# An antibody Fv against oligoribonuclease

The surface this antibody covers on oligoribonuclease, an enzyme that degrades very short RNAs, consists of a helix, a neighbouring strand and the loop leading into the helix. Acidic side chains line part of the helix, while nonpolar ones gather where it meets the strand.

Target sequence: MAVNDLRLVWLDMEMSGLDPEKERILEVAVVVTEPDLTLVAEGPVLVIHQSDEVLAGMDKWNTSTHGRSGLTEKVRTSVLTEEQAEDILLDFLAPLVPKGASPLCGNTISQDRRFMYKYMPRFESYFHYRNLDVSTLKELSRRWKPEVYKGFDKKSRHEALADIYESIDELRYYREHFIKL

Starting antibody: VH: QVQLQQSGPRLVRPSQTLSLTCAISGDSISSSGSIWSWIRQSPSRGLEWLGRTFSFITGINDYAVSVKSRITVNPDTSRNQFTLQLNSVTPEDTALYYCARTRYSQSQPMYSAFRYWGQGTLVTVSS VL: QSALTQPASVSGSPGQSITISCTGTSSDVGKYSKVNWYQQHPDKAPKVLLYEDSKRPSGVSSRFSGSKSGNTASLTISGLQAEDQADYHCSSKAWGSPPVFGGGTKLTVL

Computed backbone of the complex, before any changes:
């Protein structure tokens, strides 16, 4: 038995840019936590093949960032498609979390969800329609308690798995310093 | 070269527990992206997937609804093997049992297919 | 009952072409699933014959081909040979679900 209906599925993606009509997914990772944010399972980190045309079309920032991290070369040599990545991610999630139970969790996660709608629709439909977006708390703290907002130093490594763990840590920080339990 | 070698008893009495072992050589049970399954085959039902354990998820297993209340699949990393336990067996559990592997790999496209199979163990459930 | 429906048996003469069907519900066979085919000779474990609907592993004869249309996958064997006499199993891996199998088809070469 037993998947837990209150488990949280955390996601981050790296993309070739911001506009899902022109840009593509490069890397995706997921992590499953209990409601208290303790780790249940770390999913695979999937690098998705994209054409040389997609990679050449990236802006200066993405070209530099993904080139420096080595992601661009991994994308070029990967044989994984978005379709195969969906299947792998769903195989990982299905024994852990029921379909439709978890909101999509992360940071500025609505942006990731736009790409999922277009390129990974079966994976997108596995989540509840709600988001758990840590950036909501970031924006509230910025307005209501700037000292809390300034107290979290986010590195943003632009690596899907590392950025997931940073988002989880950020939520822990707001739970401790911003949310009255 | 990955090989799966099965062992276990071939005759089990009704109501007892069927226990089978699949020993892995040529690779680690913990190898990245590996999914280890038990599959059985009978003349009346053909091939039937029973359950799996994942190299990348500890303590979490996935089981077929038909056997979910009776089955346990356990990895044993120290012995590089995984086991099947099927409780409260009946004659309907008589079958040829296989262990098998699928594997996610960024460089290999055949991840959804069972490329590696054990030799099979015919288990008879009978008084 | 098997999740996927295959004919129980099929036969053909050397040199002929035969086709084995594998039909499921739309959730088992369709756009969001991949069908694999296995060949099984007596007393042997199944061997992958085709994967992802139509792709052949290295070492599998081009006489074996596959297709998928709607909720039905098909295995075609052309130029039938005596060694093709075996059981053939389809399986489908729908995204996020464990694989399901057909009931198997016994091919007899006359």
């Amino acid at each position: 038995m037993a998947v837990n209906d209150l488990r949280l599925v955390w996601l981050d993606m790296e993309m070739s840019g911001l506009d899902p009509e022109k840009e593509r997914i490069l890397e995706v990772a997921v992590v499953v936590t209990e409601p208290d944010l303790t780790l249940v399972a770390e999913g695979p980190v999937l690098v998705i093949h994209q054409s040389d045309e997609v990679l050449a079309g990236m802006d200066k920032w993405n070209t530099s960032t993904h080139g420096r991290s080595g992601l661009t070369e991994k994308v070029r040599t990967s044989v994984l498609t978005e379709e195969q990545a969906e299947d792998i991610l769903l195989d990982f999630l299905a024994p852990l979390v029921p379909k439709g139970a978890s909101p999509l969790c992360g940071n500025t996660i609505s942006q990731d969800r736009r790409f999922m709608y277009k390129y990974m629709p079966r994976f997108e439909s596995y989540f509840h329609y709600r988001n758990l977006d840590v950036s909501t708390l970031k924006e509230l703290s910025r307005r209501w308690k700037p000292e809390v907002y300034k107290g979290f130093d986010k590195k943003s490594r632009h690596e899907a798995l590392a950025d997931i763990y940073e988002s989880i840590d950020e939520l822990r920080y707001y739970r401790e310093h911003f949310i009255k339990l | 070269q990955v090989q799966l070698q099965q062992s276990g008893p071939r005759l089990v009495r009704p109501s007892q527990t069927l226990s089978l072992t699949c020993a892995i050589s040529g690779d680690s049970i913990s190898s990245s992206g590996s999914i280890w399954s038990w599959i059985r085959q009978s003349p009346s039902r053909g091939l039937e997937w029973l359950g799996r354990t994942f190299s990348f998820i500890t303590g979490i297993n996935d089981y077929a609804v038909s056997v979910k209340s009776r089955i346990t699949v356990n990895p044993d990393t120290s012995r590089n093997q995984f086991t099947l336990q099927l409780n409260s067996v009946t004659p309907e559990d008589t079958a040829l049992y296989y262990c098998a592997r699928t594997r996610y790999s960024q460089s290999q496209p055949m991840y959804s297919a069972f490329r590696y199979w054990g030799q099979g163990t015919l288990v008879t459930v009978s008084s | 009952q098997s999740a996927l429906t295959q004919p129980a048996s099929v036969s053909g003469s050397p040199g002929q072409s035969i086709t084995i069907s594998c039909t499921g519900t739309s959730s088992d066979v369709g756009k969001y699933s991949k069908v694999n085919w296995y060949q099984q000779h007596p007393d042997k474990a199944p061997k992958v014959l085709l994967y992802e609907d139509s792709k052949r592993p290295s070492g599998v004869s081009s006489r074996f081909s596959g297709s998928k249309s709607g909720n039905t996958a098909s295995l075609t064997i052309s130029g039938l040979q005596a060694e093709d006499q075996a059981d053939y199993h389809c399986s489908s891996k729908a995204w996020g679900s464990p694989p399901v199998f057909g009931g198997g088809t016994k091919l007899t070469v006359l």

The structures and all effects on binding come from a model's assessment of the interface, not from measurement. Antibody residues carry HC for the heavy chain or LC for the light chain, and are numbered sequentially along each chain rather than by an antibody scheme. Each mutant is built on the baseline, meaning the best design so far, and is compared with it.

## CDR-H3 and CDR-H2 at either end of the helix

The first mutant, HC Q106N, shortens an amide side chain in CDR-H3 by one carbon. The predicted verdict on binding is steady, and the starting design remains the baseline. The glutamine hydrogen bonds to the backbone of target V45, lies against L80 and shares a main-chain hydrogen bond with V79. The asparagine simply rests against V79, while LC W95 gains a backbone hydrogen bond to target R122. Either the new contacts compensate, or the old ones contribute little.

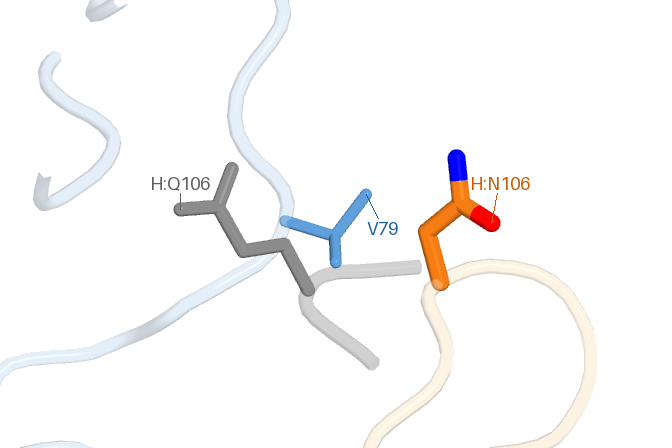
HC Q106N beside target V79, with the old binder laid onto the new pose, the old side chain gray, the new one orange and the target blue. In every panel, a dashed line is a polar contact in that particular model; the discussion ignores those that don't recur across predictions.

HC I60S puts a small polar residue into CDR-H2. Its predicted affinity is greatly diminished versus the baseline. The isoleucine sits against target P95 and L96 at the end of the helix, and with serine the model cannot place the antibody reliably. Serine probably offers too little nonpolar surface to reproduce that fit.

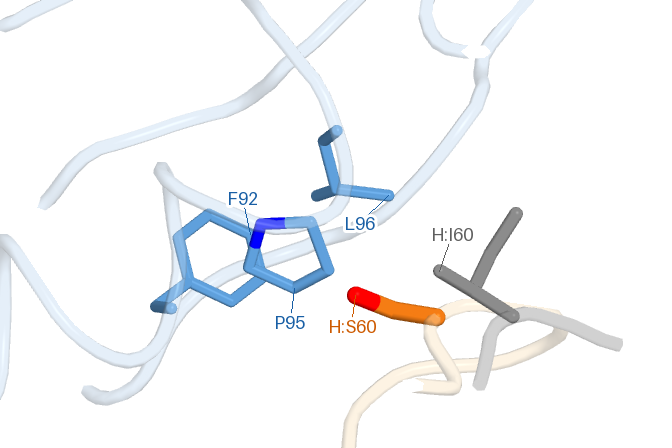
HC I60S laid onto the earlier design's pose, with target F92, P95 and L96.

## Around the rim of the site

Next comes LC A94R in CDR-L3, which by the model's reckoning binds about as well as the baseline and is not kept. Alanine only grazes target D87, and arginine does the same, forming no salt bridge despite its charge. Elsewhere, HC Q106 loses its contact with target L80. Putting a positive charge near an acid does not ensure that they pair.

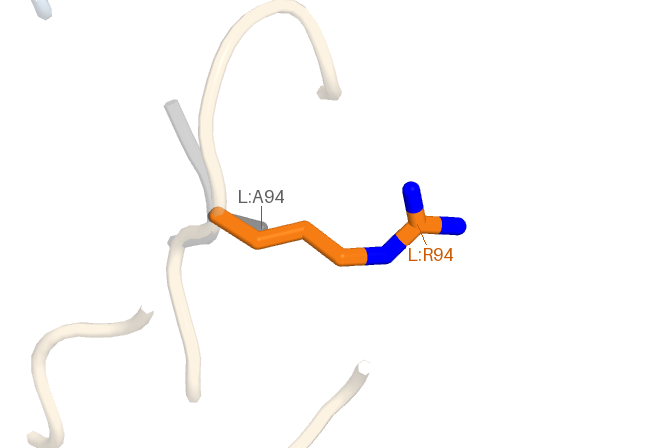
LC A94R, with no target residue near enough to be drawn.

As a result of HC Q108S in CDR-H3, predicted affinity increases, and this mutant becomes the baseline. Both glutamine and serine merely brush target V79, so the contacts do not explain the gain. A smaller side chain may suit the conformation of the loop.

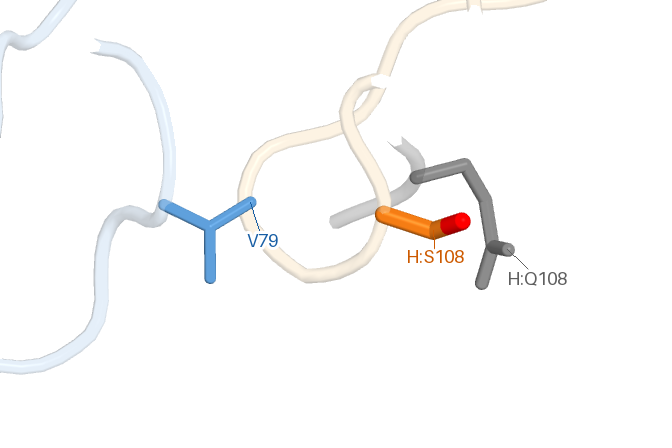
HC Q108S next to target V79.

HC I57G removes a side chain from CDR-H2. Computed against the baseline, the outcome is positive for binding, and the mutation is carried forward with HC Q108S. The isoleucine lies against target F92, whereas glycine makes only a glancing contact with E42. Its neighbours take up new contacts, however: HC F54 with target D91, and HC I60 with target F92. Glycine's small size and backbone freedom may let the loop settle against the helix, which would repay the contact it gives up.

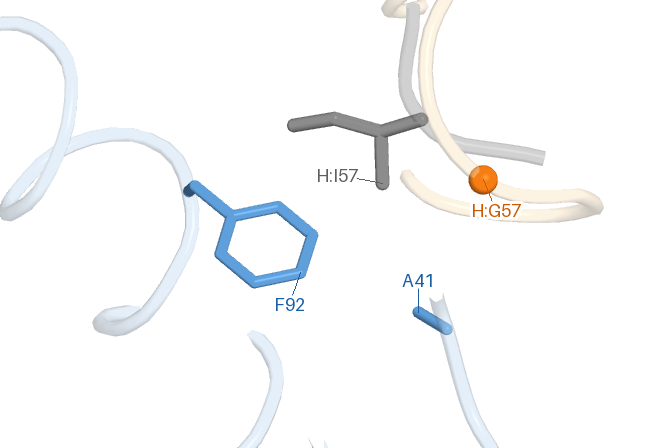
HC I57G with target A41 and F92.

## CDR-L3 and the acidic face of the helix

LC G96I makes the opposite exchange, glycine to isoleucine, in CDR-L3. The modelled verdict is much worse binding. In the baseline, the glycine backbone hydrogen bonds to target D87, while the mutant has no dependable docking arrangement. A backbone this close to the helix probably leaves no room for a branched side chain, or needs a conformation that isoleucine adopts poorly.

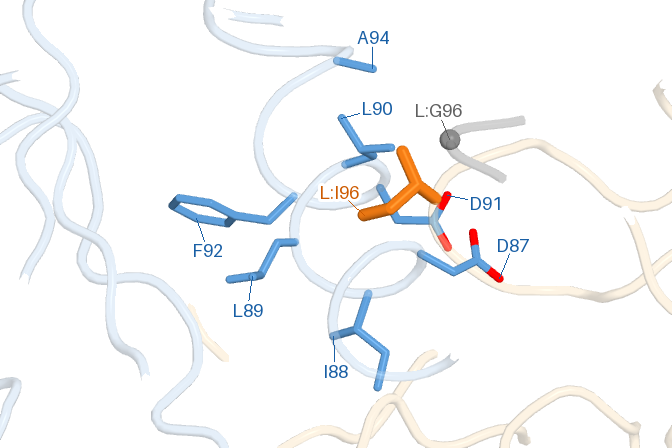
LC G96I laid onto the earlier design's pose, with target residues including D87, L90 and D91.

LC K93R exchanges one positive side chain for another. Expected affinity falls far below the baseline. The lysine forms salt bridges with target D87 and D91, which lie a helical turn apart, but with arginine the model settles on no trustworthy complex. Since the charge is unchanged, geometry is the likely cause: lysine's compact ammonium group may fit between the acids where a broad, flat guanidinium group cannot.

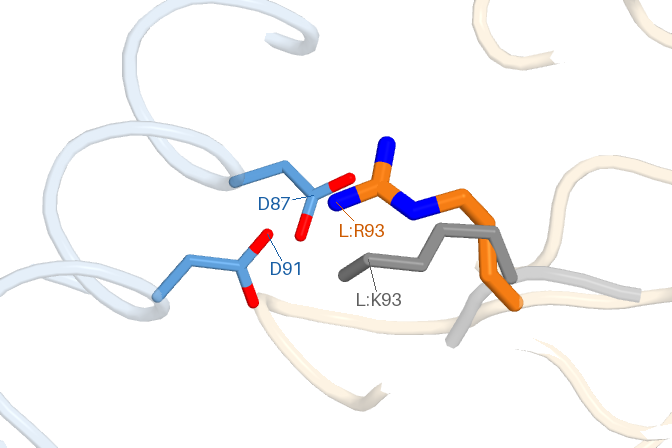
LC K93R laid onto the earlier design's pose, beside target D87 and D91.

## CDR-H2 between strand and helix

HC G59W adds a large aromatic side chain, and the model reckons this mutant a stronger binder than the baseline. Neither glycine nor tryptophan holds a consistent contact with the target, but the surrounding loop changes its grip. HC F54 moves from target D91 to F92, HC F56 picks up target G43, and HC T58 comes to rest on target A41. The tryptophan may therefore act indirectly, by shaping CDR-H2. The baseline now carries HC Q108S + I57G + G59W.

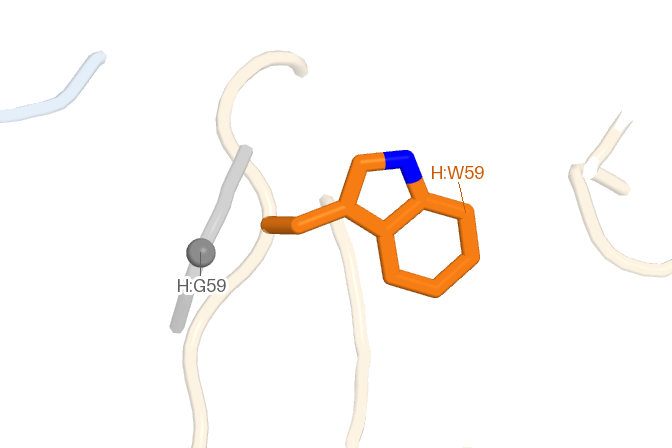
HC G59W, with the old binder laid onto the new pose and no target residue close enough to show.

With HC F56M, which trades a ring for a flexible nonpolar chain, predicted affinity decreases sharply. The phenylalanine spans target G43 and P44 on the strand and I88 and F92 on the helix. Methionine keeps all but I88 and adds a main-chain hydrogen bond with E42. Elsewhere, HC Y104 reaches target P44 and HC Y111 hydrogen bonds to target D91, but HC T58 loses its hydrogen bond to the target E42 backbone and framework residue HC D62 leaves target P95. The rigid ring seems to fill this space in a way that scattered new contacts cannot replace.

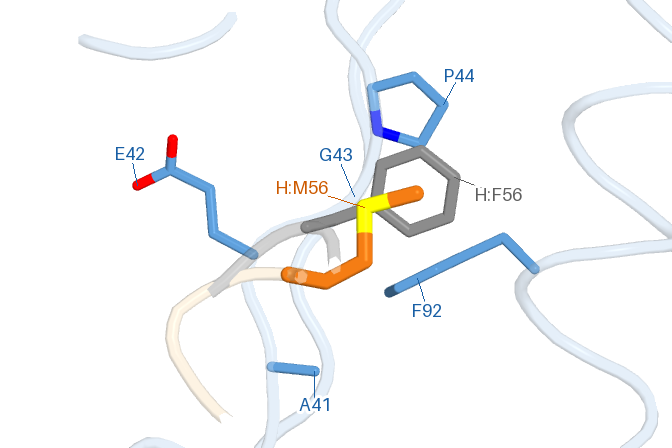
HC F56M, with the old binder laid onto the new pose, near target E42, G43, P44 and F92.

For HC T58R, the computed outcome is negative for binding relative to the baseline. Threonine touches target A41 and hydrogen bonds to the backbone of E42. The longer arginine keeps A41, reaches M1 and bonds to the backbone of V40 instead. HC Y111 gains a hydrogen bond to target D91, but HC F54, F56 and D62 lose their respective contacts with target F92, G43 and P95. Accommodating the arginine probably loosens the packing around it.

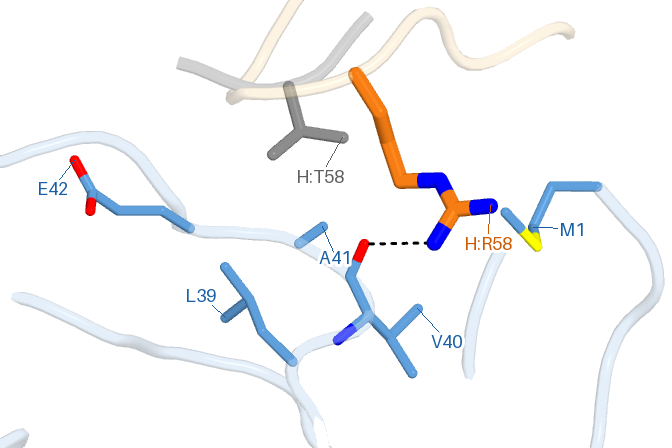
HC T58R with target M1, V40, A41 and E42.

HC R52K shortens a basic side chain in the same loop. The predicted verdict is roughly unchanged binding, so the baseline keeps its arginine. That arginine forms a salt bridge with target D91, which lysine hardly reaches, and the mutant also lacks the hydrogen bond from HC T58 to the target E42 backbone. Neither interaction appears essential here, in the case of D91 perhaps because LC K93 also pairs with it.

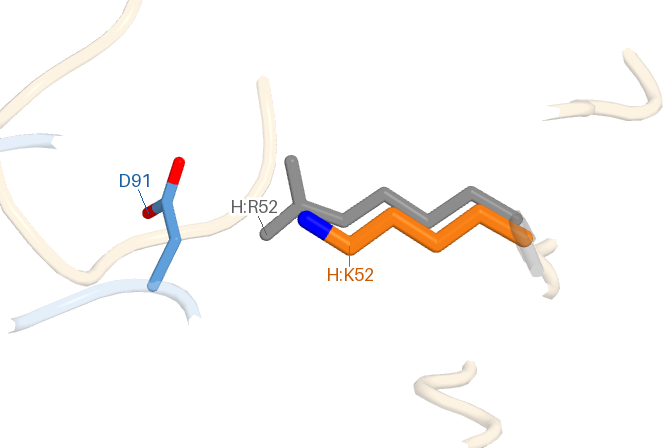
HC R52K beside target D91.

## CDR-H3 beside the target loop

HC S107G removes a small polar side chain from CDR-H3. Modelled affinity is severely diminished versus the baseline. Serine and glycine both just skim target V79, so the local contacts do not account for the drop. The losses appear in CDR-H2, where HC F54 and F56 come away from target F92 and HC T58 from target A41. One possibility is that a more flexible CDR-H3 alters how the whole heavy chain sits.

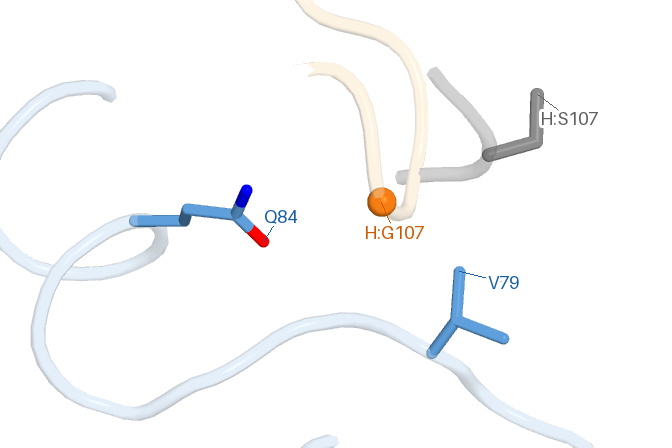
HC S107G, with the old binder laid onto the new pose, near target V79 and Q84.

## The nonpolar patch around target F92

HC F56K replaces an aromatic ring with a charged chain. By the model's reckoning, it is a far weaker binder than the baseline. Phenylalanine nestles among target G43, P44, I88 and F92, whereas the lysine mutant cannot be positioned with any confidence. Burying a charge there is probably costly. Since uncharged methionine also fares badly, the position appears to need the ring's shape as well as its nonpolar character.

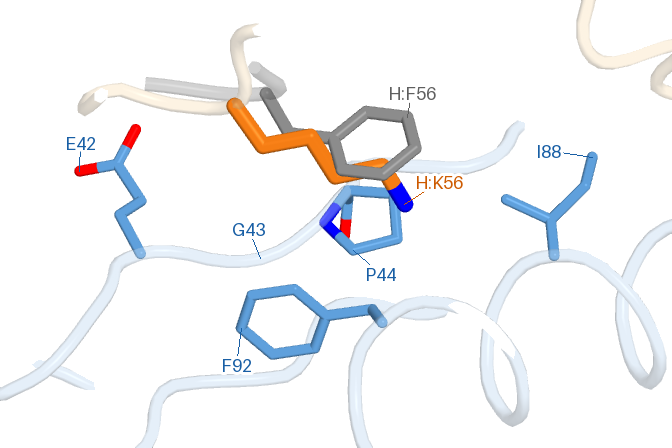
HC F56K laid onto the earlier design's pose, with target G43, P44, I88 and F92.

As a result of HC I60F, which enlarges a nonpolar side chain, computed affinity decreases steeply. Isoleucine fits against target F92, P95 and L96, but phenylalanine lands on G43 and P44 as the antibody shifts. HC F56 is displaced from those strand residues to target L46 and L80, HC F54 loses target F92, and HC S32 meets target V79. Together with the serine mutant, this suggests that HC position 60 needs a particular size and shape, and that hydrophobicity alone is insufficient.

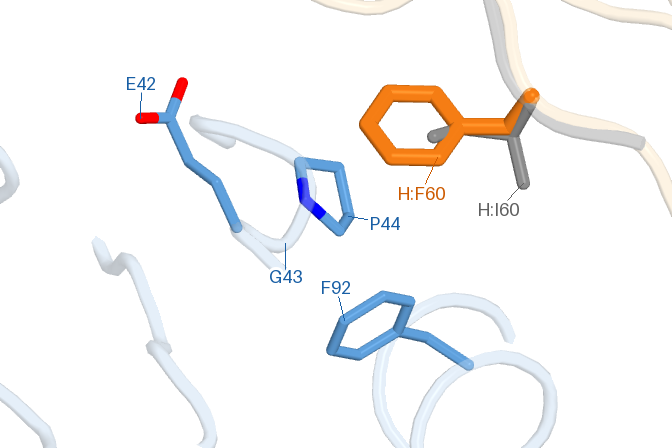
HC I60F, with the old binder laid onto the new pose, near target E42, G43, P44 and F92.

## The interface as a whole

The best design of the series is HC I57G + G59W + Q108S, which is predicted to bind far better than the start and has a confidently modelled interface.

Its sequence: VH: QVQLQQSGPRLVRPSQTLSLTCAISGDSISSSGSIWSWIRQSPSRGLEWLGRTFSFGTWINDYAVSVKSRITVNPDTSRNQFTLQLNSVTPEDTALYYCARTRYSQSSPMYSAFRYWGQGTLVTVSS VL: QSALTQPASVSGSPGQSITISCTGTSSDVGKYSKVNWYQQHPDKAPKVLLYEDSKRPSGVSSRFSGSKSGNTASLTISGLQAEDQADYHCSSKAWGSPPVFGGGTKLTVL

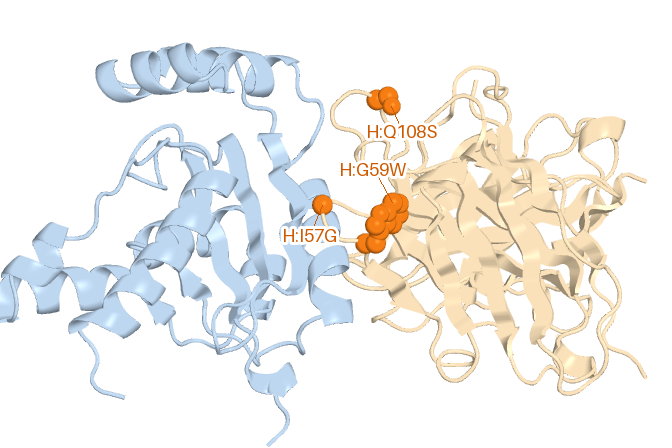
The whole final complex, with the target pale blue, the binder pale orange and the side chains that differ from the start as orange spheres.

On the nonpolar patch around target F92, the predictions favor an aromatic ring at HC F56 and a branched aliphatic side chain at HC I60, with a short threonine at HC position 58 along the strand. On the acidic face, they favor lysine at LC position 93, bridging target D87 and D91, and glycine at LC position 96. LC K34, LC W95 and HC Y111 also contact this face, though no mutant tests them.

Around these contacts, the predictions prefer glycine at HC position 57, tryptophan at 59 and serine at both 107 and 108, although these residues touch the target lightly at most. HC positions 52 and 106 and LC position 94 tolerate the one alternative tried at each. The changes predicted to cost binding, and so to avoid, are a flexible or charged replacement for HC F56, a small polar or bulky aromatic one for HC I60, arginine in place of HC T58 or LC K93, added bulk at LC G96, and glycine in place of HC S107.